# Side-chain choices in a minibinder against a Dothideomycetidae transcription factor domain-containing protein

How does a small protein cover a broad, oily surface while also satisfying the charged groups scattered across it? Nonpolar side chains favor burial, but a charge taken out of water needs a partner. That is the problem posed by this largely helical site on a transcription factor domain-containing protein from Dothideomycetidae, and our binder has 66 residues with which to meet it.

Target sequence: TTSSTVMTVFAPRAWPALKINNEQGLHWEWFMTQHALAEPALFYVRLLFASGDLARMNAIPPNTTAWLRYQAVKTINEALSEPTRATSDALILAVGRIALHECLYGNRETSNRVHRPAQARMIAMRAGIEALNFPELVKRLMRWADDIMARQGGTERLLEVGDESQNFSLKERIEALESWVPPEPDADQRNAQCALPSAGTFIKTEGHRD

Starting binder sequence: SKNYSKEDVDLAKKIGDRLNIFKELVRKNPLFSDEDKEELVKFQDAFIDFLKEYPNYAKDILFFLM

The two are predicted to dock like this:
């Protein structure tokens, strides 16, 4: 048995896809830690993401993921309410990471309807992913995570590298995610879509709270 | 019985050493409440202890922390 199989389906694929060595990984981890010390939301989300497999292996206490998620959501919401933090580098990273965590280990509906749209809007307010002053490796992970979440949910990607024509369709892609319906067996796909849009929850749900 | 690669063992040690440094940085950081600091230290210690026992997970833990 390989230890990678026990941890997560996606971790073994991420390392080759990112094309980094251990020293680059350690450098990146240091970069993330520096941002996390200045923004507790990012600190909690990183631990939340790491807790998923360890909790399954009983390497940490049973309620750890729930506590970390509570702290992550609480601190994200606090940061979103403050203009100087609301689209900061650290918060963009934090929202992306909680979206990925929820997609892999938690509530995929929350990832698609709340977190992924929120990150995309924050990035758009910063004039797109290429305008962010992040190392190229960080942008690669962001796009990789976006691709994973899109494949898992059967959605389009939100963080495409591209021209300004994406802005026209980005709004539509975000709106589609905010009304996302879980895939159903083939026979019932249309019925599931009708039920979800009629809830009205999408209009009243604030993405920065979940 | 325990045939861990040198690469994994070395990486696990580097991560563990960093987590010990981060514990002290969190303890001094006013952005975290005293209650949260106590819980964060426990989680960081759990990661450190896990890596001592299972260095073959070093790359996975690093990926999660990146």
């Amino acid at each position: 048995t390989t230890s990678s199989t026990v941890m997560t389906v996606f971790a073994p694929r991420a390392w080759p896809a990112l094309k980094i060595n251990n020293e680059q990984g350690l450098h990146w981890e240091w970069f993330m830690t520096q941002h996390a010390l200045a923004e507790p939301a990012l600190f909690y989300v990183r631990l939340l993401f790491a807790s998923g497999d360890l909790a399954r292996m009983n390497a940490i206490p049973p309620n750890t993921t729930a506590w970390l998620r509570y702290q992550a959501v609480k601190t994200i919401n606090e940061a979103l309410s403050e203009p100087t933090r609301a689209t900061s580098d650290a918060l963009i990273l934090a929202v992306g990471r909680i979206a990925l965590h929820e997609c892999l280990y938690g509530n995929r509906e929350t990832s698609n309807r709340v977190h992924r749209p929120a990150q995309a809007r924050m990035i758009a307010m910063r004039a797109g992913i290429e305008a962010l002053n992040f190392p190229e490796l960080v942008k690669r992970l962001m796009r990789w995570a976006d691709d994973i979440m899109a494949r898992q949910g059967g959605t389009e990607r939100l963080l495409e590298v591209g021209d300004e024509s994406q802005n026209f369709s980005l709004k539509e892609r975000i709106e589609a995610l905010e009304s996302w319906v879980p895939p159903e067996p083939d026979a019932d796909q249309r019925n599931a879509q009708c039920a979800l849009p009629s809830a009205g929850t999408f209009i009243k749900t604030e993405g920065h709270r979940d | 019985s325990k045939n861990y690669s040198k690469e994994d063992v070395d990486l696990a040690k580097k991560i563990g050493d960093r987590l010990n440094i981060f514990k002290e940085l969190v303890r001094k950081n006013p952005l975290f409440s005293d209650e949260d600091k106590e819980e964060l230290v426990k989680f960081q210690d759990a990661f450190i202890d896990f890596l001592k026992e299972y260095p073959n997970y070093a790359k996975d833990i690093l990926f999660f922390l990146m």

All structures here are modeled, and each verdict on binding is a prediction computed from them, not a measurement.

In the starting model, the binder's first helix forms salt bridges to target Glu23 and Glu29. The following loop and second helix cover a nonpolar stretch that includes target Pro40, Phe43, Leu47 and Trp67, while the third helix and tail lie against target Trp15, Phe49 and Arg97. We compare each candidate with the reference, meaning the best design so far, beginning with the starting binder.

1. What happens when A46Q puts a longer, polar side chain on the binder's second helix? Prediction: binding is about the same. Binder Ala46 only grazes target Ile60, whereas glutamine reaches far enough to rest against it. The closer contact brings no evident advantage, perhaps because a polar amide is an indifferent partner for a hydrocarbon side chain. The reference keeps Ala46.

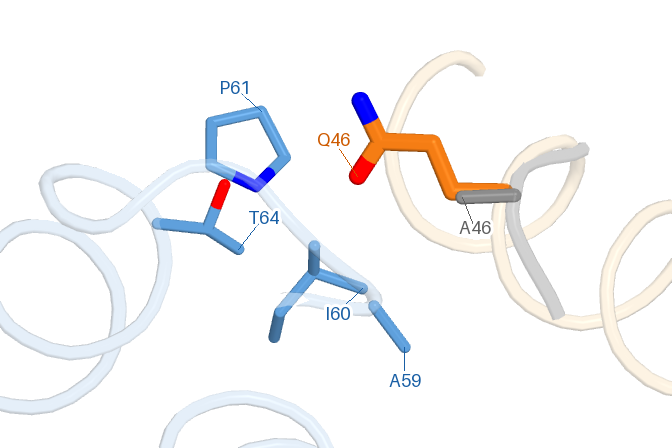
A46Q, with the old side chain in gray, the new one in orange, and target Ala59, Ile60, Pro61 and Thr64 in blue. These views use one predicted model apiece and draw its polar contacts as dashes; a bond that most other predictions lack is treated as absent in the text.

2. How does N56H fare, exchanging an amide for an imidazole ring in the loop before the binder's third helix? Prediction: there is no appreciable change in binding. Neither asparagine nor histidine keeps a lasting contact with the target here, so their chemical differences probably have little to act on. Elsewhere, binder Phe47 loses contact with target Leu47, at no apparent cost. The substitution is not carried forward.

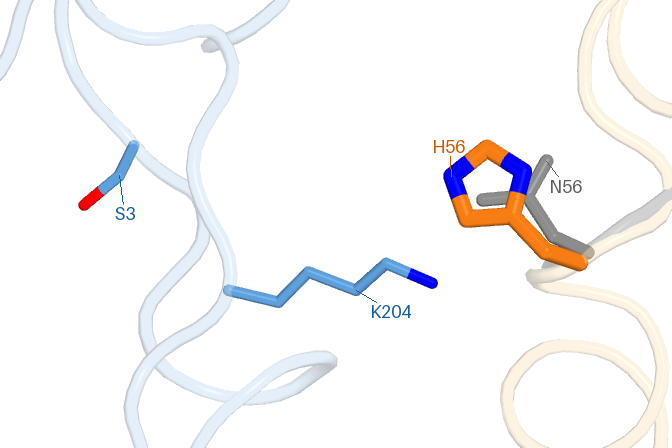
N56H, shown with target Ser3 and Lys204.

3. Suppose two binder leucines change together, L25Y in the first helix and L65I in the third: what follows? Prediction: this candidate binds more weakly. Binder Tyr25 lies against target Leu37, as the leucine does. Binder Ile65 preserves the backbone hydrogen bond to target Arg46 and adds contact with target Glu29. The contacts alone do not account for the decline. Tyrosine's bulk may be awkward, or isoleucine's branch near the backbone may suit the helix less well, but we cannot tell which substitution is responsible. Both leucines stay.

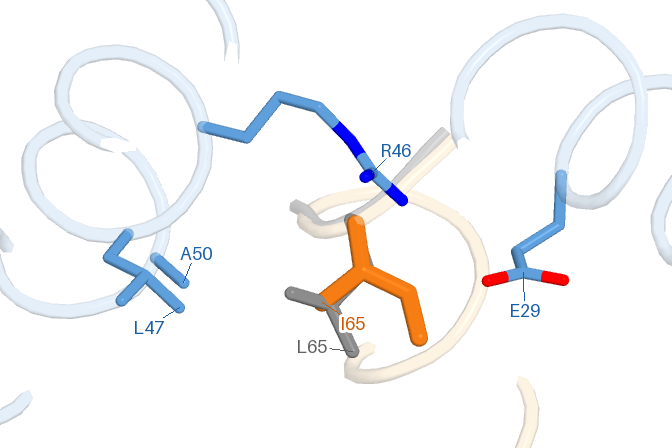
L65I, shown with target Glu29, Arg46, Leu47 and Ala50.

4. What about F32W, which enlarges an aromatic side chain in the loop between the binder's first and second helices? Prediction: binding is weaker. Binder Phe32 sits against target Pro40, Phe43 and Tyr44, and tryptophan meets exactly the same partners. Since the larger ring gains no new neighbor, one plausible reading is that phenylalanine already fills the space and the indole fits less comfortably. The starting binder remains the reference.

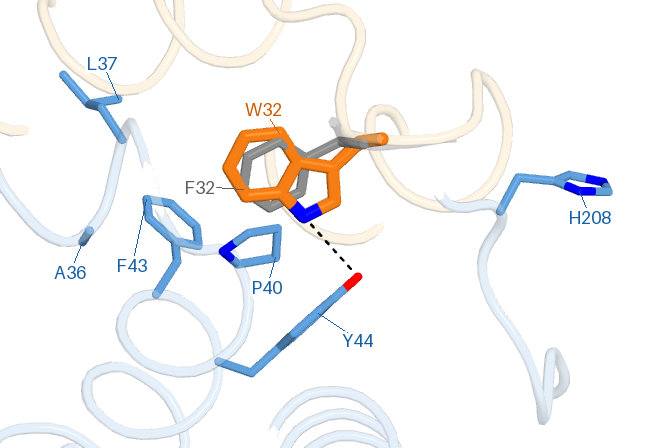
F32W, with the old binder superimposed on the new pose, among target residues including Leu37, Pro40, Phe43 and Tyr44.

5. In the binder's third helix, D60S removes a charge and F64G removes an entire side chain: what do they do together? Prediction: binding becomes stronger. Binder Asp60 touches target Ala11, while Ser60 instead hydrogen-bonds to target Asp53, and a neutral hydroxyl is a more natural neighbor for that carboxylate than another acid would be. Binder Gly64 gives up the ring's contacts with target Met7, Phe49 and Ala50 but retains the backbone hydrogen bond to target Arg97. Meanwhile, binder Phe63 gains its own backbone hydrogen bond to that arginine, and binder Leu65 comes against target Ala50. The helix may settle more closely with the ring gone, although neither substitution can be credited alone. Both enter the new reference.

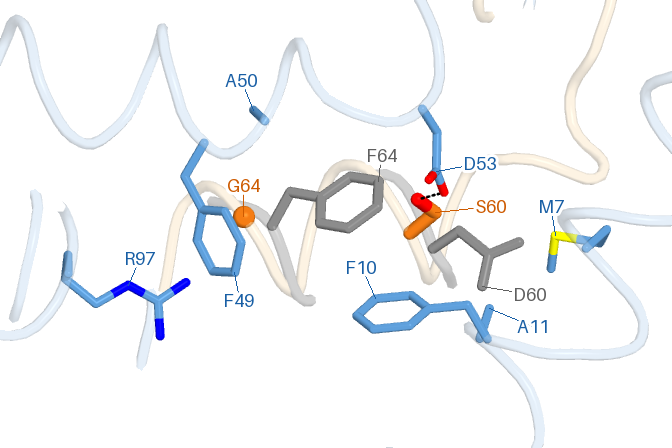
F64G and D60S, shown with target Met7, Phe10, Ala11, Phe49, Ala50, Asp53 and Arg97.

6. What does L11S do by placing a small hydroxyl side chain on the binder's first helix? Prediction: it weakens binding. Binder Leu11 lies across target Asn22 and Leu26, whereas serine scarcely reaches the asparagine and loses the leucine altogether. Farther away, binder Phe50 parts from target Met57, and binder Phe63 from target Trp15. The binder's leucine probably supplies useful nonpolar cover and may help to seat the whole molecule. It is retained.

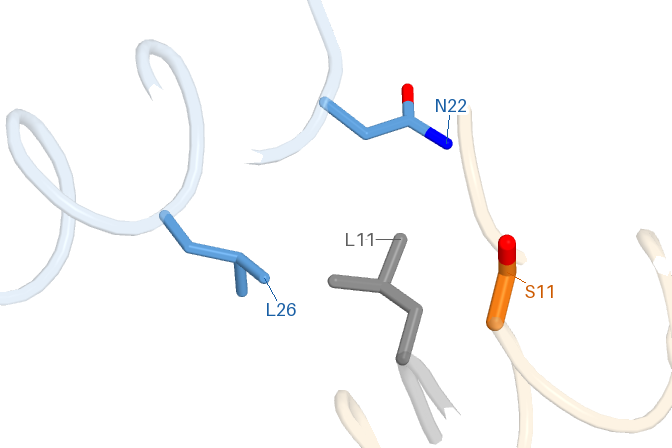
L11S, shown with target Asn22 and Leu26.

7. At the binder's C terminus, M66R trades one long, flexible side chain for another that carries a charge: what should we expect? Prediction: binding is far weaker. Binder Met66 nestles among target Trp15, Ile20, Gly25, Trp28 and Glu29. Of these, arginine keeps only Trp28, and it presses against target Arg97, bringing positive charges together. The backbone hydrogen bond from binder Phe63 to target Arg97 also disappears. Repulsion and lost packing together offer a likely explanation, and the reference keeps its methionine.

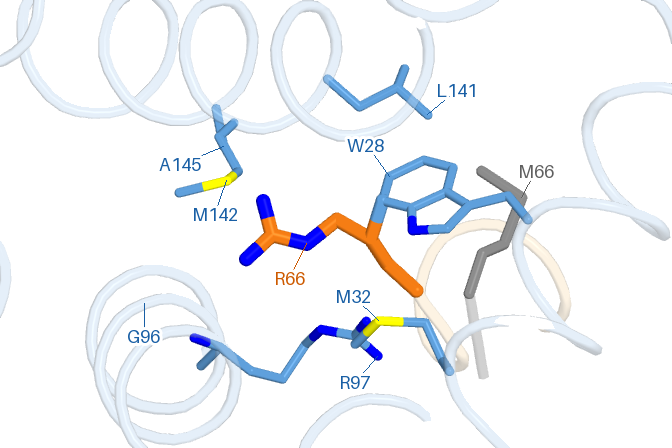
M66R, among target residues including Trp28, Met32, Arg97 and Leu141.

8. How does the interface respond to F47I, a change from a ring to a branched aliphatic group on the binder's second helix? Prediction: the candidate binds more strongly. In the reference, binder Phe47 contacts target Leu47, Ala50, Ser51 and Leu54, while isoleucine only brushes that surface. Binder Gln44 now reaches target Leu47, and binder Met66 loses target Ile20. Less direct contact is no obvious reason for a gain, so we can only infer that the ring crowds the facing helices and a smaller group eases their fit. F47I joins the reference.

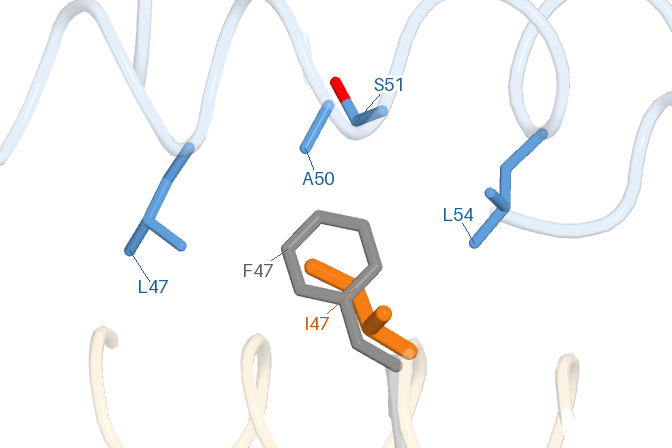
F47I, shown with target Leu47, Ala50, Ser51 and Leu54.

9. What if I47M lengthens that same side chain while I61V shortens one on the binder's third helix? Prediction: binding holds roughly level. Binder Met47 makes fuller contact with target Ala50 and Leu54 than isoleucine does. Conversely, binder Ile61 rests on target Leu54, but valine only skims it and target Ala50. Binder Met66 also regains target Ile20. The substitutions may offset each other over this shared patch, or each may matter little. Neither is adopted.

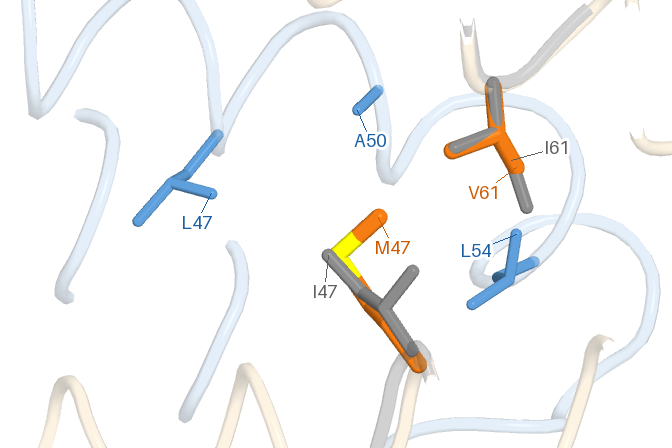
I47M and I61V, shown with target Leu47, Ala50 and Leu54.

10. What comes of introducing two tyrosines, F43Y on the binder's second helix and M66Y at its tail? Prediction: much weaker binding results. Binder Tyr43 keeps the phenylalanine's partners, adds target Leu54, and hydrogen-bonds to the target backbone at Leu47 and Ser51. Binder Tyr66, however, lies against target Trp28 and Leu141, abandoning methionine's contacts with target Trp15, Gly25 and Glu29. Binder Ile47 gains target Leu54, but binder Gln44 loses target Leu47, and binder Tyr57 and Ser60 both let go of target Asp53. Given M66R, we might suspect the loss of methionine, though this pair cannot separate the causes. The reference is unchanged.

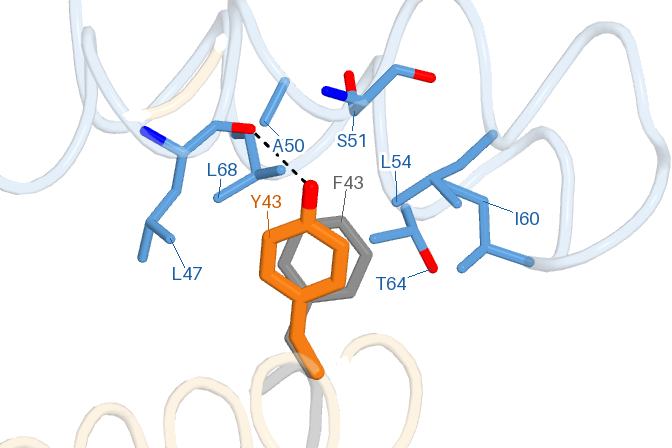
F43Y, among target residues including Leu47, Ser51, Leu54, Ile60, Thr64 and Leu68.

11. Back in the loop after the binder's first helix, what is the effect of trimming one carbon with L31V? Prediction: binding is essentially unchanged. Binder Leu31 touches target Ala38 and Pro40, and valine keeps only the proline. Binder Phe63 also loses contact with target Leu141. A smaller nonpolar group seems sufficient in this loop, but it offers no advantage, so Leu31 stays.

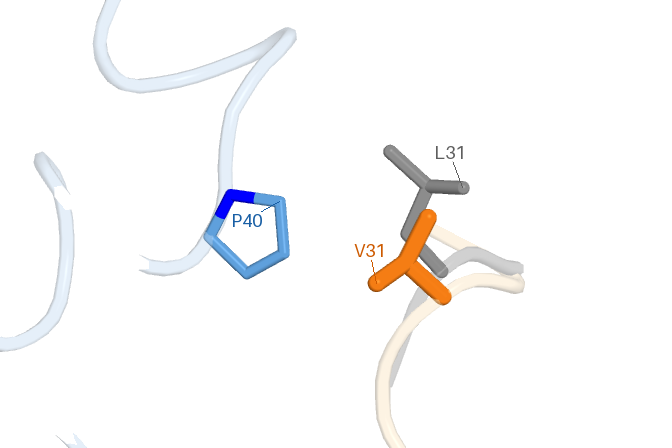
L31V, with the old binder superimposed on the new pose, shown with target Pro40.

12. Where does Q44M leave us, replacing an amide with a thioether on the binder's second helix? Prediction: candidate and reference bind about equally. Glutamine and methionine both lean on target Leu47. A more hydrophobic residue might seem the natural partner for leucine, but glutamine's methylene groups may already provide what this contact can use. Gln44 remains in the reference.

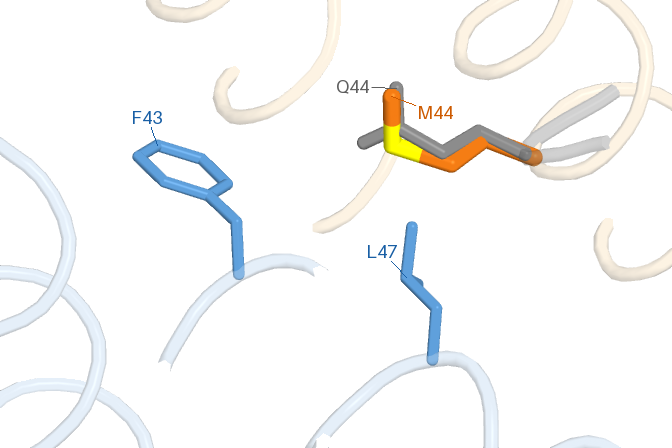
Q44M, shown with target Phe43 and Leu47.

13. What happens when F43I, made on its own, replaces another ring on the binder's second helix? Prediction: binding is stronger. Binder Phe43 contacts target Leu47, Ser51, Ile60, Thr64 and Leu68. Isoleucine releases target Ser51 and Ile60, holds the others, and picks up target Trp67. On the first helix, binder Phe22 also gains target Glu29. As at binder position 47, a compact aliphatic group may fit between the target's helices more easily than a broad ring. This candidate becomes the reference.

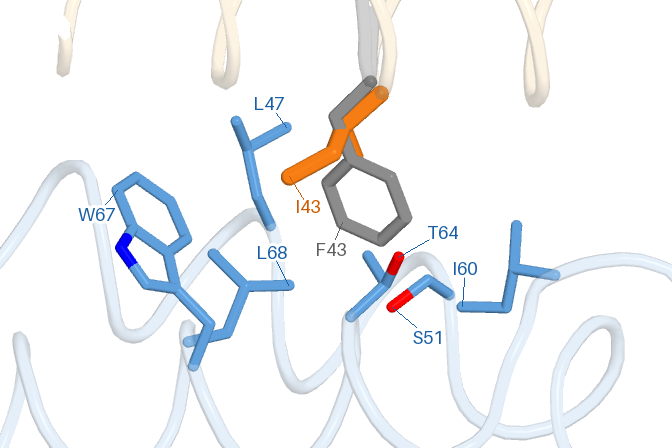
F43I, shown with target Leu47, Ser51, Ile60, Thr64, Trp67 and Leu68.

14. How does a charge reversal, D36K, play out near the beginning of the binder's second helix? Prediction: it makes little difference to binding. Binder Asp36 hydrogen-bonds to target Tyr44 and touches target Trp67. Lysine gives up both and sits near the like charge of target Lys74, while binder Met66 loses target Glu29. These changes look unfavorable and do not explain the level result, although surrounding water could soften them. The reference keeps Asp36.

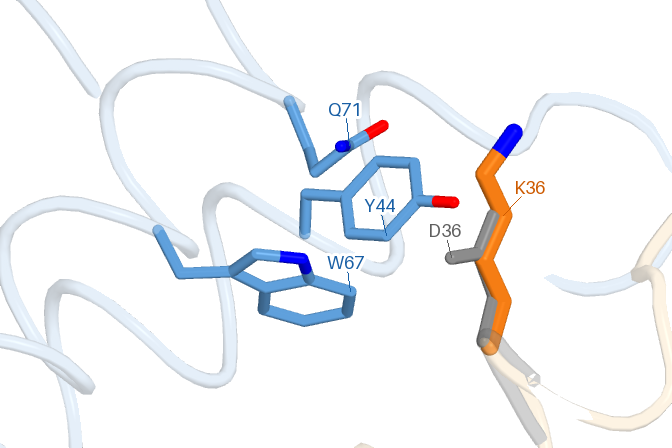
D36K, shown with target Tyr44, Trp67 and Gln71.

15. What does Y57H bring, with a smaller polar ring in the loop before the binder's third helix? Prediction: binding stays much as it is. Binder Tyr57 spreads over target Thr8, Asp53 and Met57. Histidine contacts only the aspartate but forms a hydrogen bond to it, and binder Ile47 gains target Leu54. The new interactions may roughly repay the lost surface. Tyr57 is retained.

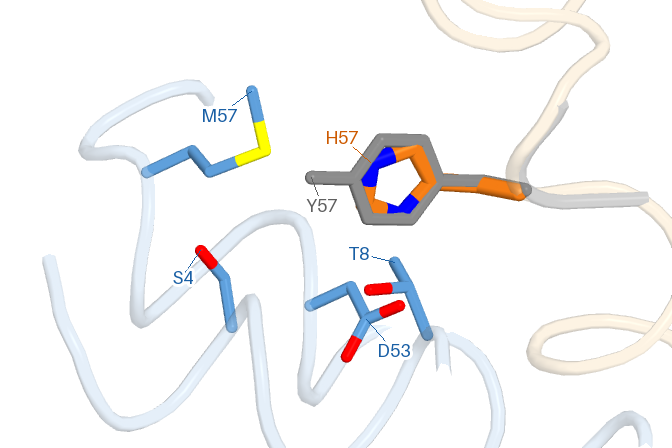
Y57H, shown with target Ser4, Thr8, Asp53 and Met57.

The best design overall is candidate 13, which carries F43I, F47I, D60S and F64G. Its predicted binding is far stronger than that of the starting binder, and its interface is modeled with confidence.

Final binder sequence: SKNYSKEDVDLAKKIGDRLNIFKELVRKNPLFSDEDKEELVKIQDAIIDFLKEYPNYAKSILFGLM

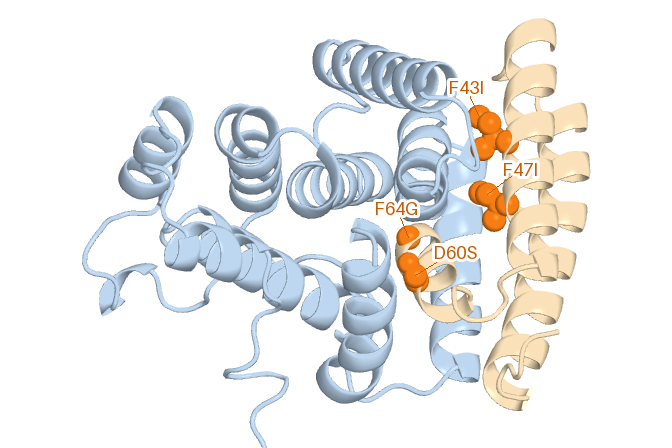
The whole final complex, with the target in pale blue, the binder in pale orange, and the side chains that differ from the start as orange spheres.

So what does this target want from a binder? Along the first helix and following loop, the predictions favor nonpolar cover of a suitable size: leucine at binder position 11 over target Leu26, and phenylalanine at 32 against target Pro40, Phe43 and Tyr44. Binder Lys14 and Arg18 pair with target Glu23 and Glu29 in the model, though no candidate tests them. On the second helix, the predictions favor isoleucine over phenylalanine at binder positions 43 and 47, around target Leu47.

At the binder's far end, they favor Ser60 and Gly64 as a pair, with a hydroxyl offered to target Asp53 and nearby backbone groups meeting target Arg46 and Arg97. Binder Phe63, also untested, sits in an aromatic-rich pocket, and position 66 does best with flexible, uncharged methionine beside target Trp15 and Trp28. Binder positions 31, 36, 44, 46, 56 and 57 tolerate the alternatives tried.

The predictions argue against serine at binder position 11, tryptophan at 32 and the L25Y and L65I pair, and most strongly against arginine at 66 or tyrosines at both 43 and 66. Across this site, they appear to reward how well a side chain fits more than how much of the target it touches.